The target is a SAVED domain-containing protein from Escherichia coli.

Target sequence: MPSNNEGVIGLAISFTMEILERDLPTEFVGHTLHVQLNTGFRFDNLPEEEEQEKIVKKLSYIIAELKKQADEVHLFISAQASVIVRLGSLYQEGLHGAINVWHWNSIANCYEWYLKITSKDLY

Starting binder sequence: MRLRRLRGGISPRLVLGPDGDELSAFIKYLKMRDESLSRAERRRLLREAYEITVRNIRASQMSERRKRRAIRKARRAYRRLRRSL

Structure prediction before any mutation:
């Protein structure tokens, strides 16, 4: 039965370590787009500025397009700090809306909570 | 926290490179969510996106063992999502 609830979708960005389906909050299991790099999972991924910029632009585009299809986009990120900062620098309220960013608890090995990020939180 | 529950959906996997055109798989994943399309058309789009993803995994720099594992995950996700359409 094609029952598709378009209200909420996850985006798991696995650049440094793989984000596993079982580690996601239960409601996102099976409802999350997983993104990885063609270089695999590496802490030194995207060492060149130009490569990182190209990938970050693709991520920004993906988020904006997902937001057109869903009320809420929830991010699960395993990437270098530079990637995260660059991605944030491309944020536009009109394109991305509110972005819900999840916190990983390394003691409990789960995503526990999230913060909704808007333009007011970035500028 | 307030979340809308999603039933039956299976998340696709994308493999990105700086110079690749793998966003075509992403666009197909978006298009197949269009409920105005027939079930057959949605399934066709899903298969095409899956095939692009497998091609990108095979062309990647990952080890053969990691490639096989990634393909298995992509195939499992594809089959689950196809069934839910």
């Amino acid at each position: 039965m094609p029952s598709n609830n378009e209200g909420v979708i996850g985006l798991a960005i696995s650049f440094t370590m793989e984000i596993l389906e079982r580690d996601l909050p239960t409601e996102f299991v099976g409802h999350t787009l997983h993104v990885q790099l063609n270089t695999g999972f590496r802490f030194d991924n995207l060492p060149e500025e130009e490569e990182q910029e190209k990938i970050v632009k693709k991520l920004s585009y993906i988020i904006a397009e997902l937001k057109k299809q869903a009320d809420e986009v929830h991010l699960f990120i395993s990437a270098q700090a530079s990637v995260i900062v660059r991605l944030g620098s491309l944020y536009q309220e009109g394109l991305h809306g509110a972005i819900n960013v999840w916190h990983w608890n390394s003691i409990a090995n789960c995503y526990e909570w999230y913060l909704k990020i808007t333009s007011k939180d970035l500028y | 926290m307030r979340l809308r529950r999603l039933r039956g959906g299976i998340s696709p996997r994308l493999v990105l490179g700086p110079d690749g055109d793998e966003l075509s798989a992403f666009i197909k994943y978006l298009k197949m969510r269009d409920e105005s399309l027939s079930r057959a058309e949605r399934r066709r789009l899903l298969r095409e996106a899956y095939e692009i993803t497998v091609r990108n995994i095979r062309a990647s720099q990952m080890s053969e063992r990691r490639k096989r594992r990634a393909i298995r995950k992509a195939r499992r996700a594809y089959r689950r999502l196809r069934r839910s359409l």

All structures and outcomes here are expected from a prediction model rather than measured, and real binding may differ.

Q: The binder's Pro12 rests against the target's Leu33 and pairs backbones with its His34, while the binder's Gln61 meets the target's Asn38 and Thr39. Would a variant with Pro12 to Ala and Gln61 to Pro be expected to outbind the starting design?

A: Most likely, yes, and it becomes the working design. Ala12 keeps the backbone pairing, Pro61 lies against Asn38, and the binder's Ile10 gains a backbone hydrogen bond to the target's Thr32. Removing proline may help the strands pair, though neither mutation is tested alone.

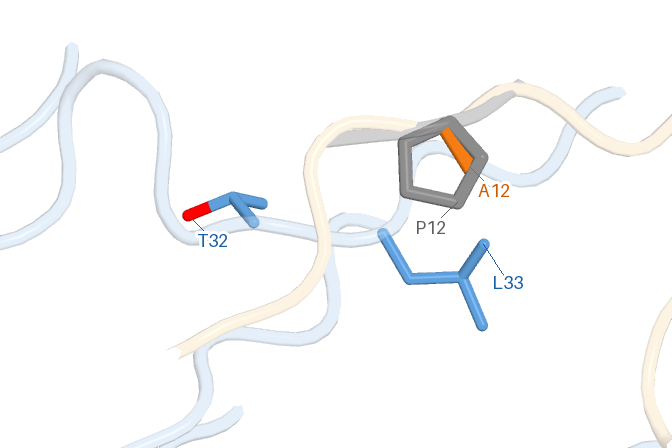
Pro12 to Ala near the target's Thr32 and Leu33, with the old side chain gray, the new one orange and target residues blue. In every panel, a dashed line is a polar contact in that particular model; only those that persist from model to model count as bonds in the text.

Q: The binder's Ala12 pairs with the target's His34, Val15 touches its Gln36 and Asn38, and Glu22 forms a salt bridge with its Lys58. Do Ala12 to Val, Val15 to Lys and Glu22 to Asn damage the interface?

A: Yes, binding likely suffers. The binder shifts, Val12 only grazes His34, Lys15 keeps just Gln36, and neutral Asn22 lets go of Lys58. Disturbed strand pairing and the missing charge could both contribute.

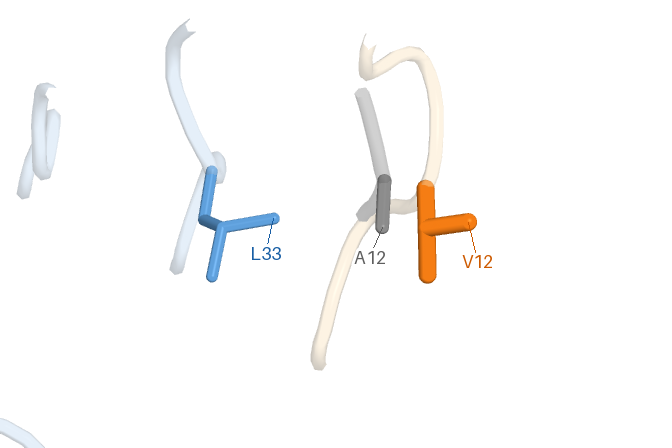
Ala12 to Val, with the target's Leu33.

Q: The binder's Ser11 touches the target's Gly30, Phe26 lies among its Leu33, Tyr61, Ile62, Glu65 and Leu66, and Ala77 has no lasting partner. With Ser11 to Asn, Phe26 to Leu and Ala77 to Phe, is the binder predicted to be stronger, weaker or unchanged?

A: Stronger, by prediction, and all three join the working design. Asn11 stays at Gly30, and Leu26 keeps Tyr61, Ile62 and Glu65. Phe77 reaches the target's Glu21 and His34, and the binder's Arg80 now bridges to Glu21. This new patch on the binder's third helix may explain the gain.

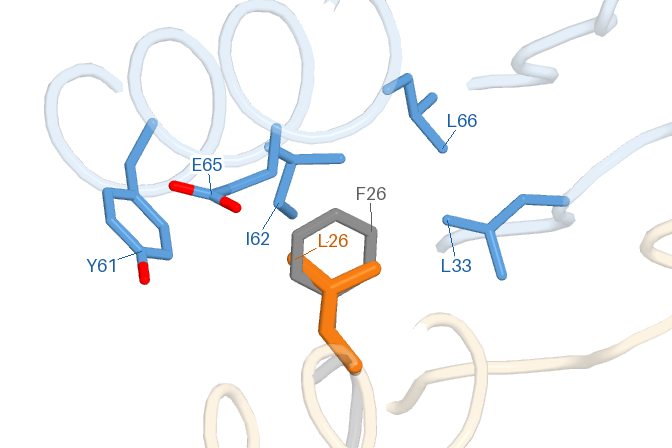
Phe26 to Leu, with the target's Leu33, Tyr61, Ile62, Glu65 and Leu66.

Q: Does Arg80 to Met, at the binder residue paired with the target's Glu21, make the binder stickier?

A: No, it is predicted to be far less sticky. Met80 finds no stable partner. Methionine is long but uncharged, so this lone mutation suggests that Glu21 needs a positive charge opposite it.

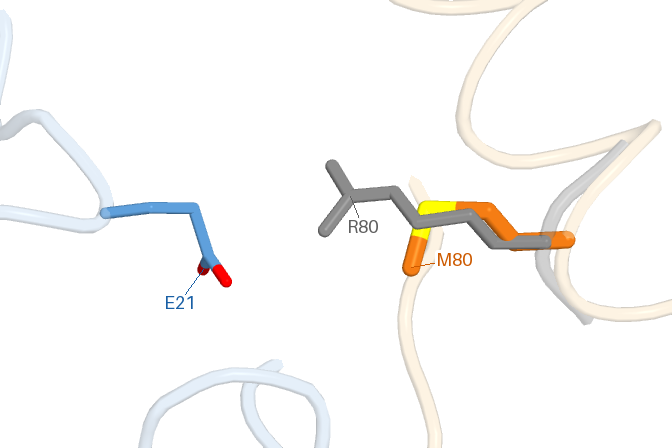
Arg80 to Met, with the target's Glu21.

Q: On the binder's first helix, Leu26 touches the target's Tyr61, Ile62 and Glu65, and Leu30 its Glu65 and Gln69. If built, would a variant with Leu26 to Asp and Leu30 to Asp beat the working design?

A: Probably not; it would fall far short. The model cannot place this binder with any certainty. Two carboxylates probably suit neither the greasy face of the target's helix nor its negative Glu65.

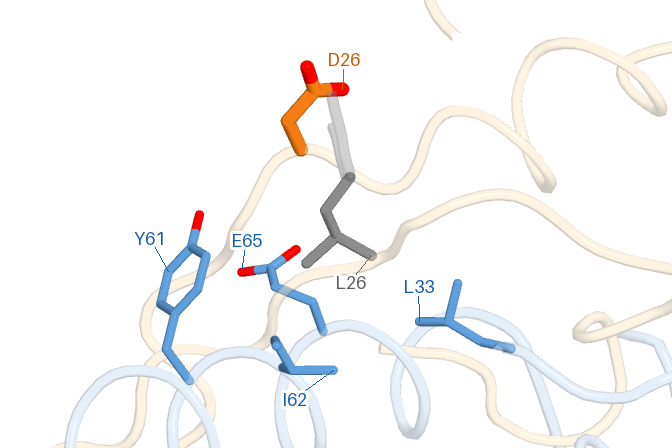
Leu26 to Asp, with the variant laid onto the earlier design's pose by the target's Leu33, Tyr61, Ile62 and Glu65.

Q: The binder's Leu30 meets the target's Glu65 and Gln69, and Phe77 its Glu21 and His34. Do Leu30 to Ile and Phe77 to Leu harm the interface?

A: Yes, binding likely suffers badly. Ile30 keeps both partners, but Leu77 loses its own, and the bridge from the binder's Arg80 to Glu21 disappears. The missing ring is the likelier cause, since leucine seems too short to reach.

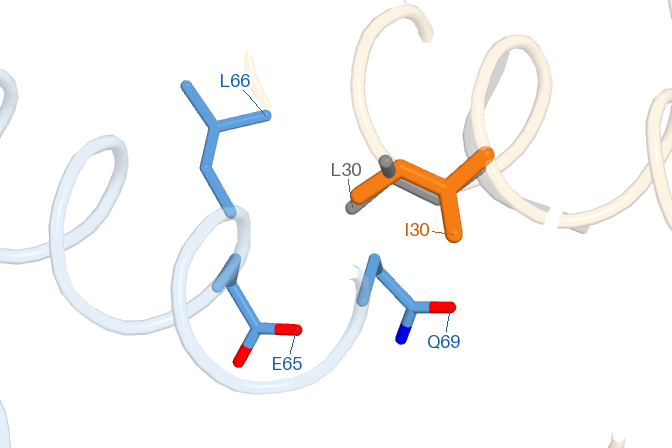
Leu30 to Ile, with the target's Glu65, Leu66 and Gln69.

Q: Asn11, just before the binder's strand, touches the target's Gly30. Where do the predictions put Asn11 to Ile: stronger binder, weaker binder or no change?

A: A much weaker binder, the model predicts. Ile11 touches the target's Ile9, His31 and Thr32, yet the binder's Arg13 loses its bonds to the target's Glu18 and Gln36. A branched, greasy side chain may pull this loop out of position despite having more neighbors.

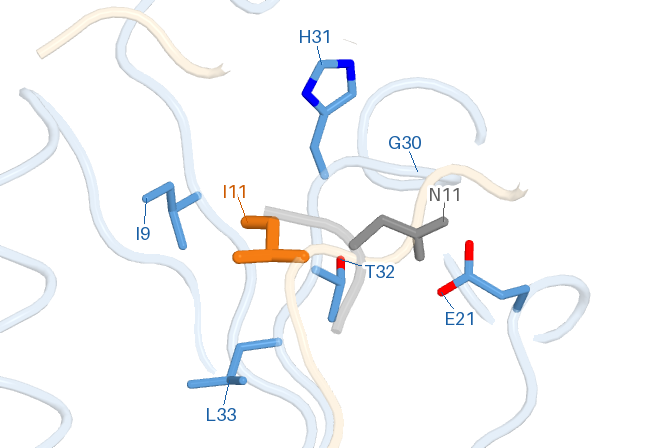
Asn11 to Ile, with target residues including Ile9, Gly30, His31 and Thr32.

Q: The binder's Arg13 bridges to the target's Glu18, leans on its His34 and hydrogen bonds to its Gln36. Is the binder stickier with Arg13 to Leu?

A: Yes, it is expected to be stickier, and Leu13 enters the working design. Leucine gives up both polar bonds but lies against His34 and Gln36. Compact nonpolar cover may suit this strand better, and the binder's Arg69 and Lys73 still serve Glu18.

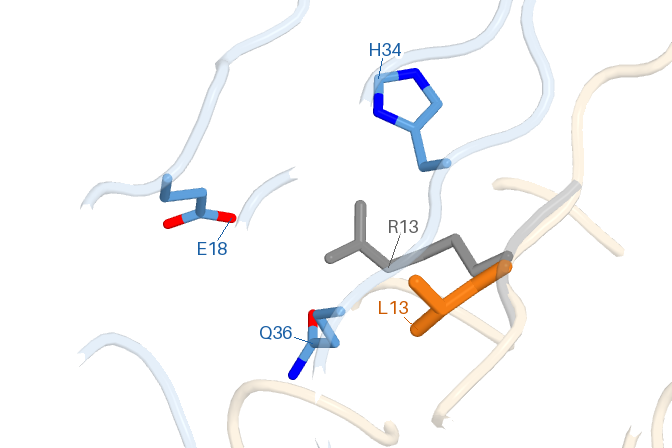
Arg13 to Leu, with the target's Glu18, His34 and Gln36.

Q: Arg69, on the binder's third helix, forms a salt bridge with the target's Glu18. Would a variant with Arg69 to His be predicted to bind better than the working design?

A: Probably not; they are expected to be about even, so Arg69 stays. His69 touches Glu18 and hydrogen bonds to it, which apparently makes up for the salt bridge.

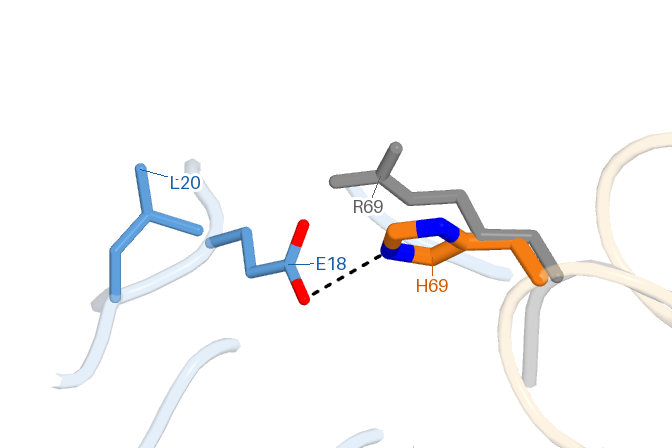
Arg69 to His, with the target's Glu18 and Leu20.

Q: The binder's Leu14 pairs with the target's strand and touches its Leu33 and Val35, while Leu23 sits against its Lys58, Tyr61 and Ile62. Do Leu14 to Phe and Leu23 to Asp damage the interface?

A: Yes, binding likely suffers greatly. Phe14 keeps the backbone bonds but loses Val35, and Asp23 disengages. The binder shifts, and its Glu22 parts from Lys58. Both a bulky ring and a charge in this snug nonpolar region are plausible causes.

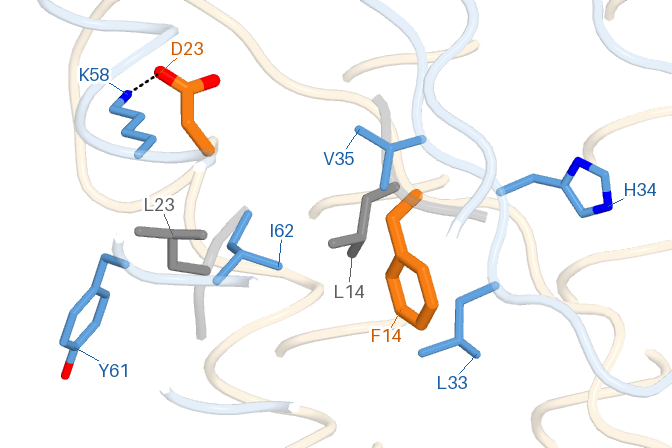
Leu14 to Phe and Leu23 to Asp, with target residues including Leu33, Val35, Lys58, Tyr61 and Ile62.

Q: The binder's Ile10 touches the target's Ile9 and Leu33 and pairs with its Thr32, Ile27 brushes its Tyr61 and Glu65, and Leu30 meets its Glu65 and Gln69. Are Ile10 to Met, Ile27 to Gln and Leu30 to Phe expected to make a stronger binder, a weaker one or neither?

A: No real change is predicted, and none is kept. Met10 adds side-chain contact with Thr32, Gln27 hydrogen bonds to Tyr61, and Phe30 reaches the target's Leu66. The binder's Leu23 and Leu26 lose some contacts, perhaps cancelling the gains.

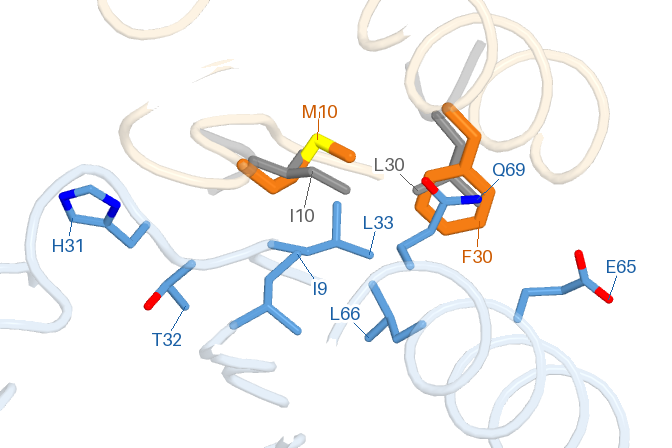
Ile10 to Met and Leu30 to Phe, with target residues including Ile9, Thr32, Leu33, Glu65, Leu66 and Gln69.

Q: The binder's Leu6 touches the target's Gln69, Ile10 its Ile9, Thr32 and Leu33, and Leu13 its His34 and Gln36. Do Leu6 to Arg, Ile10 to Leu and Leu13 to Phe make it stickier?

A: No, it is modelled as about equally sticky, so the working design stands. Arg6 comes away, Leu10 trades Leu33 for backbone bonds to the target's Gly30 and His31, and Phe13 keeps both partners. Positions 10 and 13 seem to accept more than one hydrophobic shape.

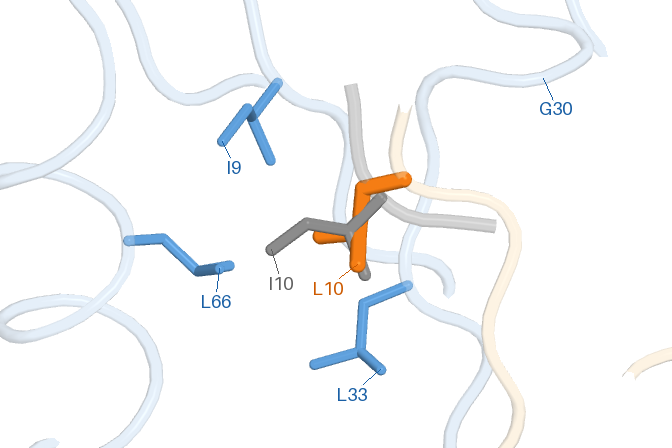
Ile10 to Leu, with the target's Ile9, Gly30, Leu33 and Leu66.

Q: The binder's Arg69 bridges to the target's Glu18, and Phe77 covers its Glu21 and His34. Would a variant with Arg69 to Leu and Phe77 to Asp beat the working design?

A: Probably not; it would fall short. Neither new residue holds on to the target, and the binder's Lys73 and Arg80 lose their salt bridges too. Removing a positive charge and adding a negative one probably loosens this helix from the two glutamates.

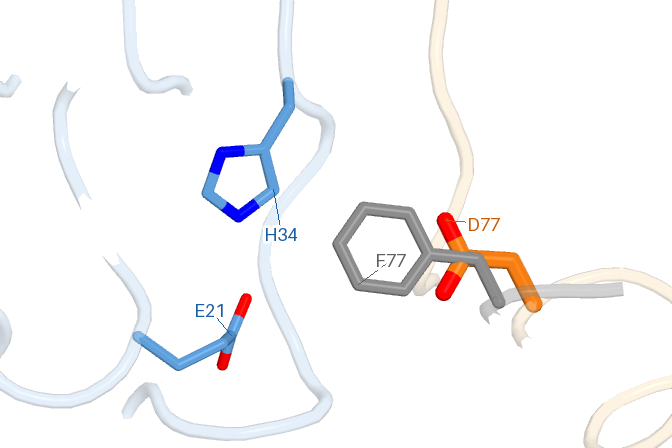
Phe77 to Asp, with the target's Glu21 and His34.

Q: Arg2, near the binder's N-terminus, has no regular partner on the target. Does Arg2 to Leu hurt the interface?

A: No, binding likely holds level, and Arg2 stays. Leu2 makes no lasting contact either, so this position seems to lie outside the interface.

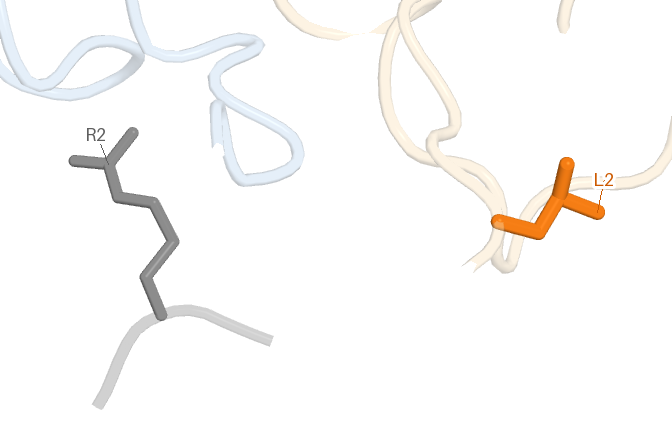
Arg2 to Leu, with the old binder laid onto the new pose and no target residue near enough to draw.

Q: The binder's Leu13 lies against the target's His34 and Gln36, and Phe77 against its Glu21 and His34. How do Leu13 to Tyr and Phe77 to Leu sort: stronger, weaker or unchanged?

A: Far weaker, by prediction. Tyr13 keeps both partners and adds a hydrogen bond to Gln36, while Leu77 again loses touch. Since a ring at 13 was tolerated earlier, suspicion falls on losing Phe77, although that mutation never appears alone.

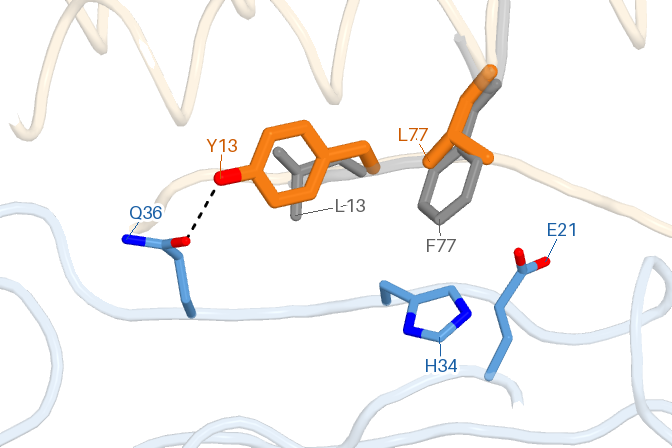
Leu13 to Tyr and Phe77 to Leu, with the target's Glu21, His34 and Gln36.

Q: In the binder's opening loop, Arg5 skims the target's Glu6 and Gly8 its His31. Do Arg5 to Tyr and Gly8 to Ala make the binder stickier?

A: No, it is expected to be about equally sticky, and neither is kept. Tyr5 and Ala8 both lack lasting partners, suggesting that those faint contacts contribute little.

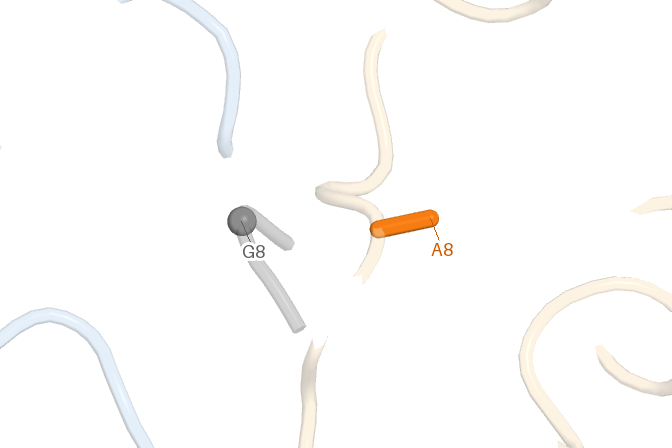
Gly8 to Ala, with the old binder laid onto the new pose and no target residue near enough to draw.

The best design carries Ser11 to Asn, Pro12 to Ala, Arg13 to Leu, Phe26 to Leu, Gln61 to Pro and Ala77 to Phe. Its interface is confidently modelled, and it is predicted to bind far better than the starting design.

Final binder sequence: MRLRRLRGGINALLVLGPDGDELSALIKYLKMRDESLSRAERRRLLREAYEITVRNIRASPMSERRKRRAIRKARRFYRRLRRSL

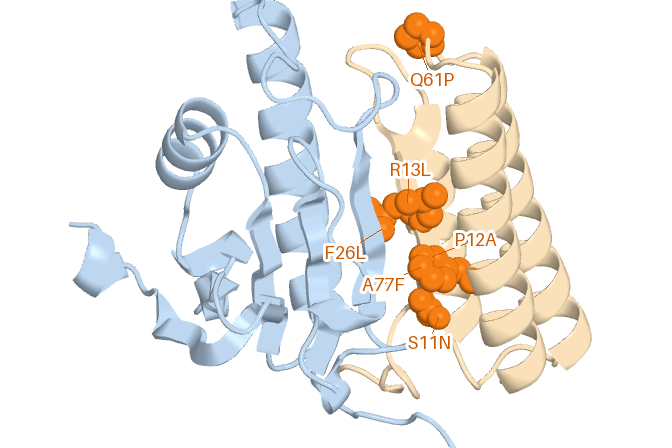
The whole final complex, with the target pale blue, the binder pale orange and side chains that differ from the start as orange spheres.

The predictions favor a binder strand that pairs with the target's strand from Thr32 to Asn38, with small, polar Asn11 leading into Ala12, leucine over arginine at 13, and Leu14 against the target's Leu33 and Val35. Along the target's helix, they favor nonpolar side chains at binder positions 23, 26 and 30, with Glu22 facing the target's Lys58. On the binder's third helix, they favor aromatic Phe77 at the target's His34 and Glu21, positive Arg80 opposite Glu21, and arginine or histidine at 69 beside Lys73 for the target's Glu18.

They argue against isoleucine at 11 and losing the charge at 80. From combined mutations, they also warn against aspartate on the nonpolar helix face and giving up the ring at 77. The changes tried in the binder's first eight residues bring no predicted gain.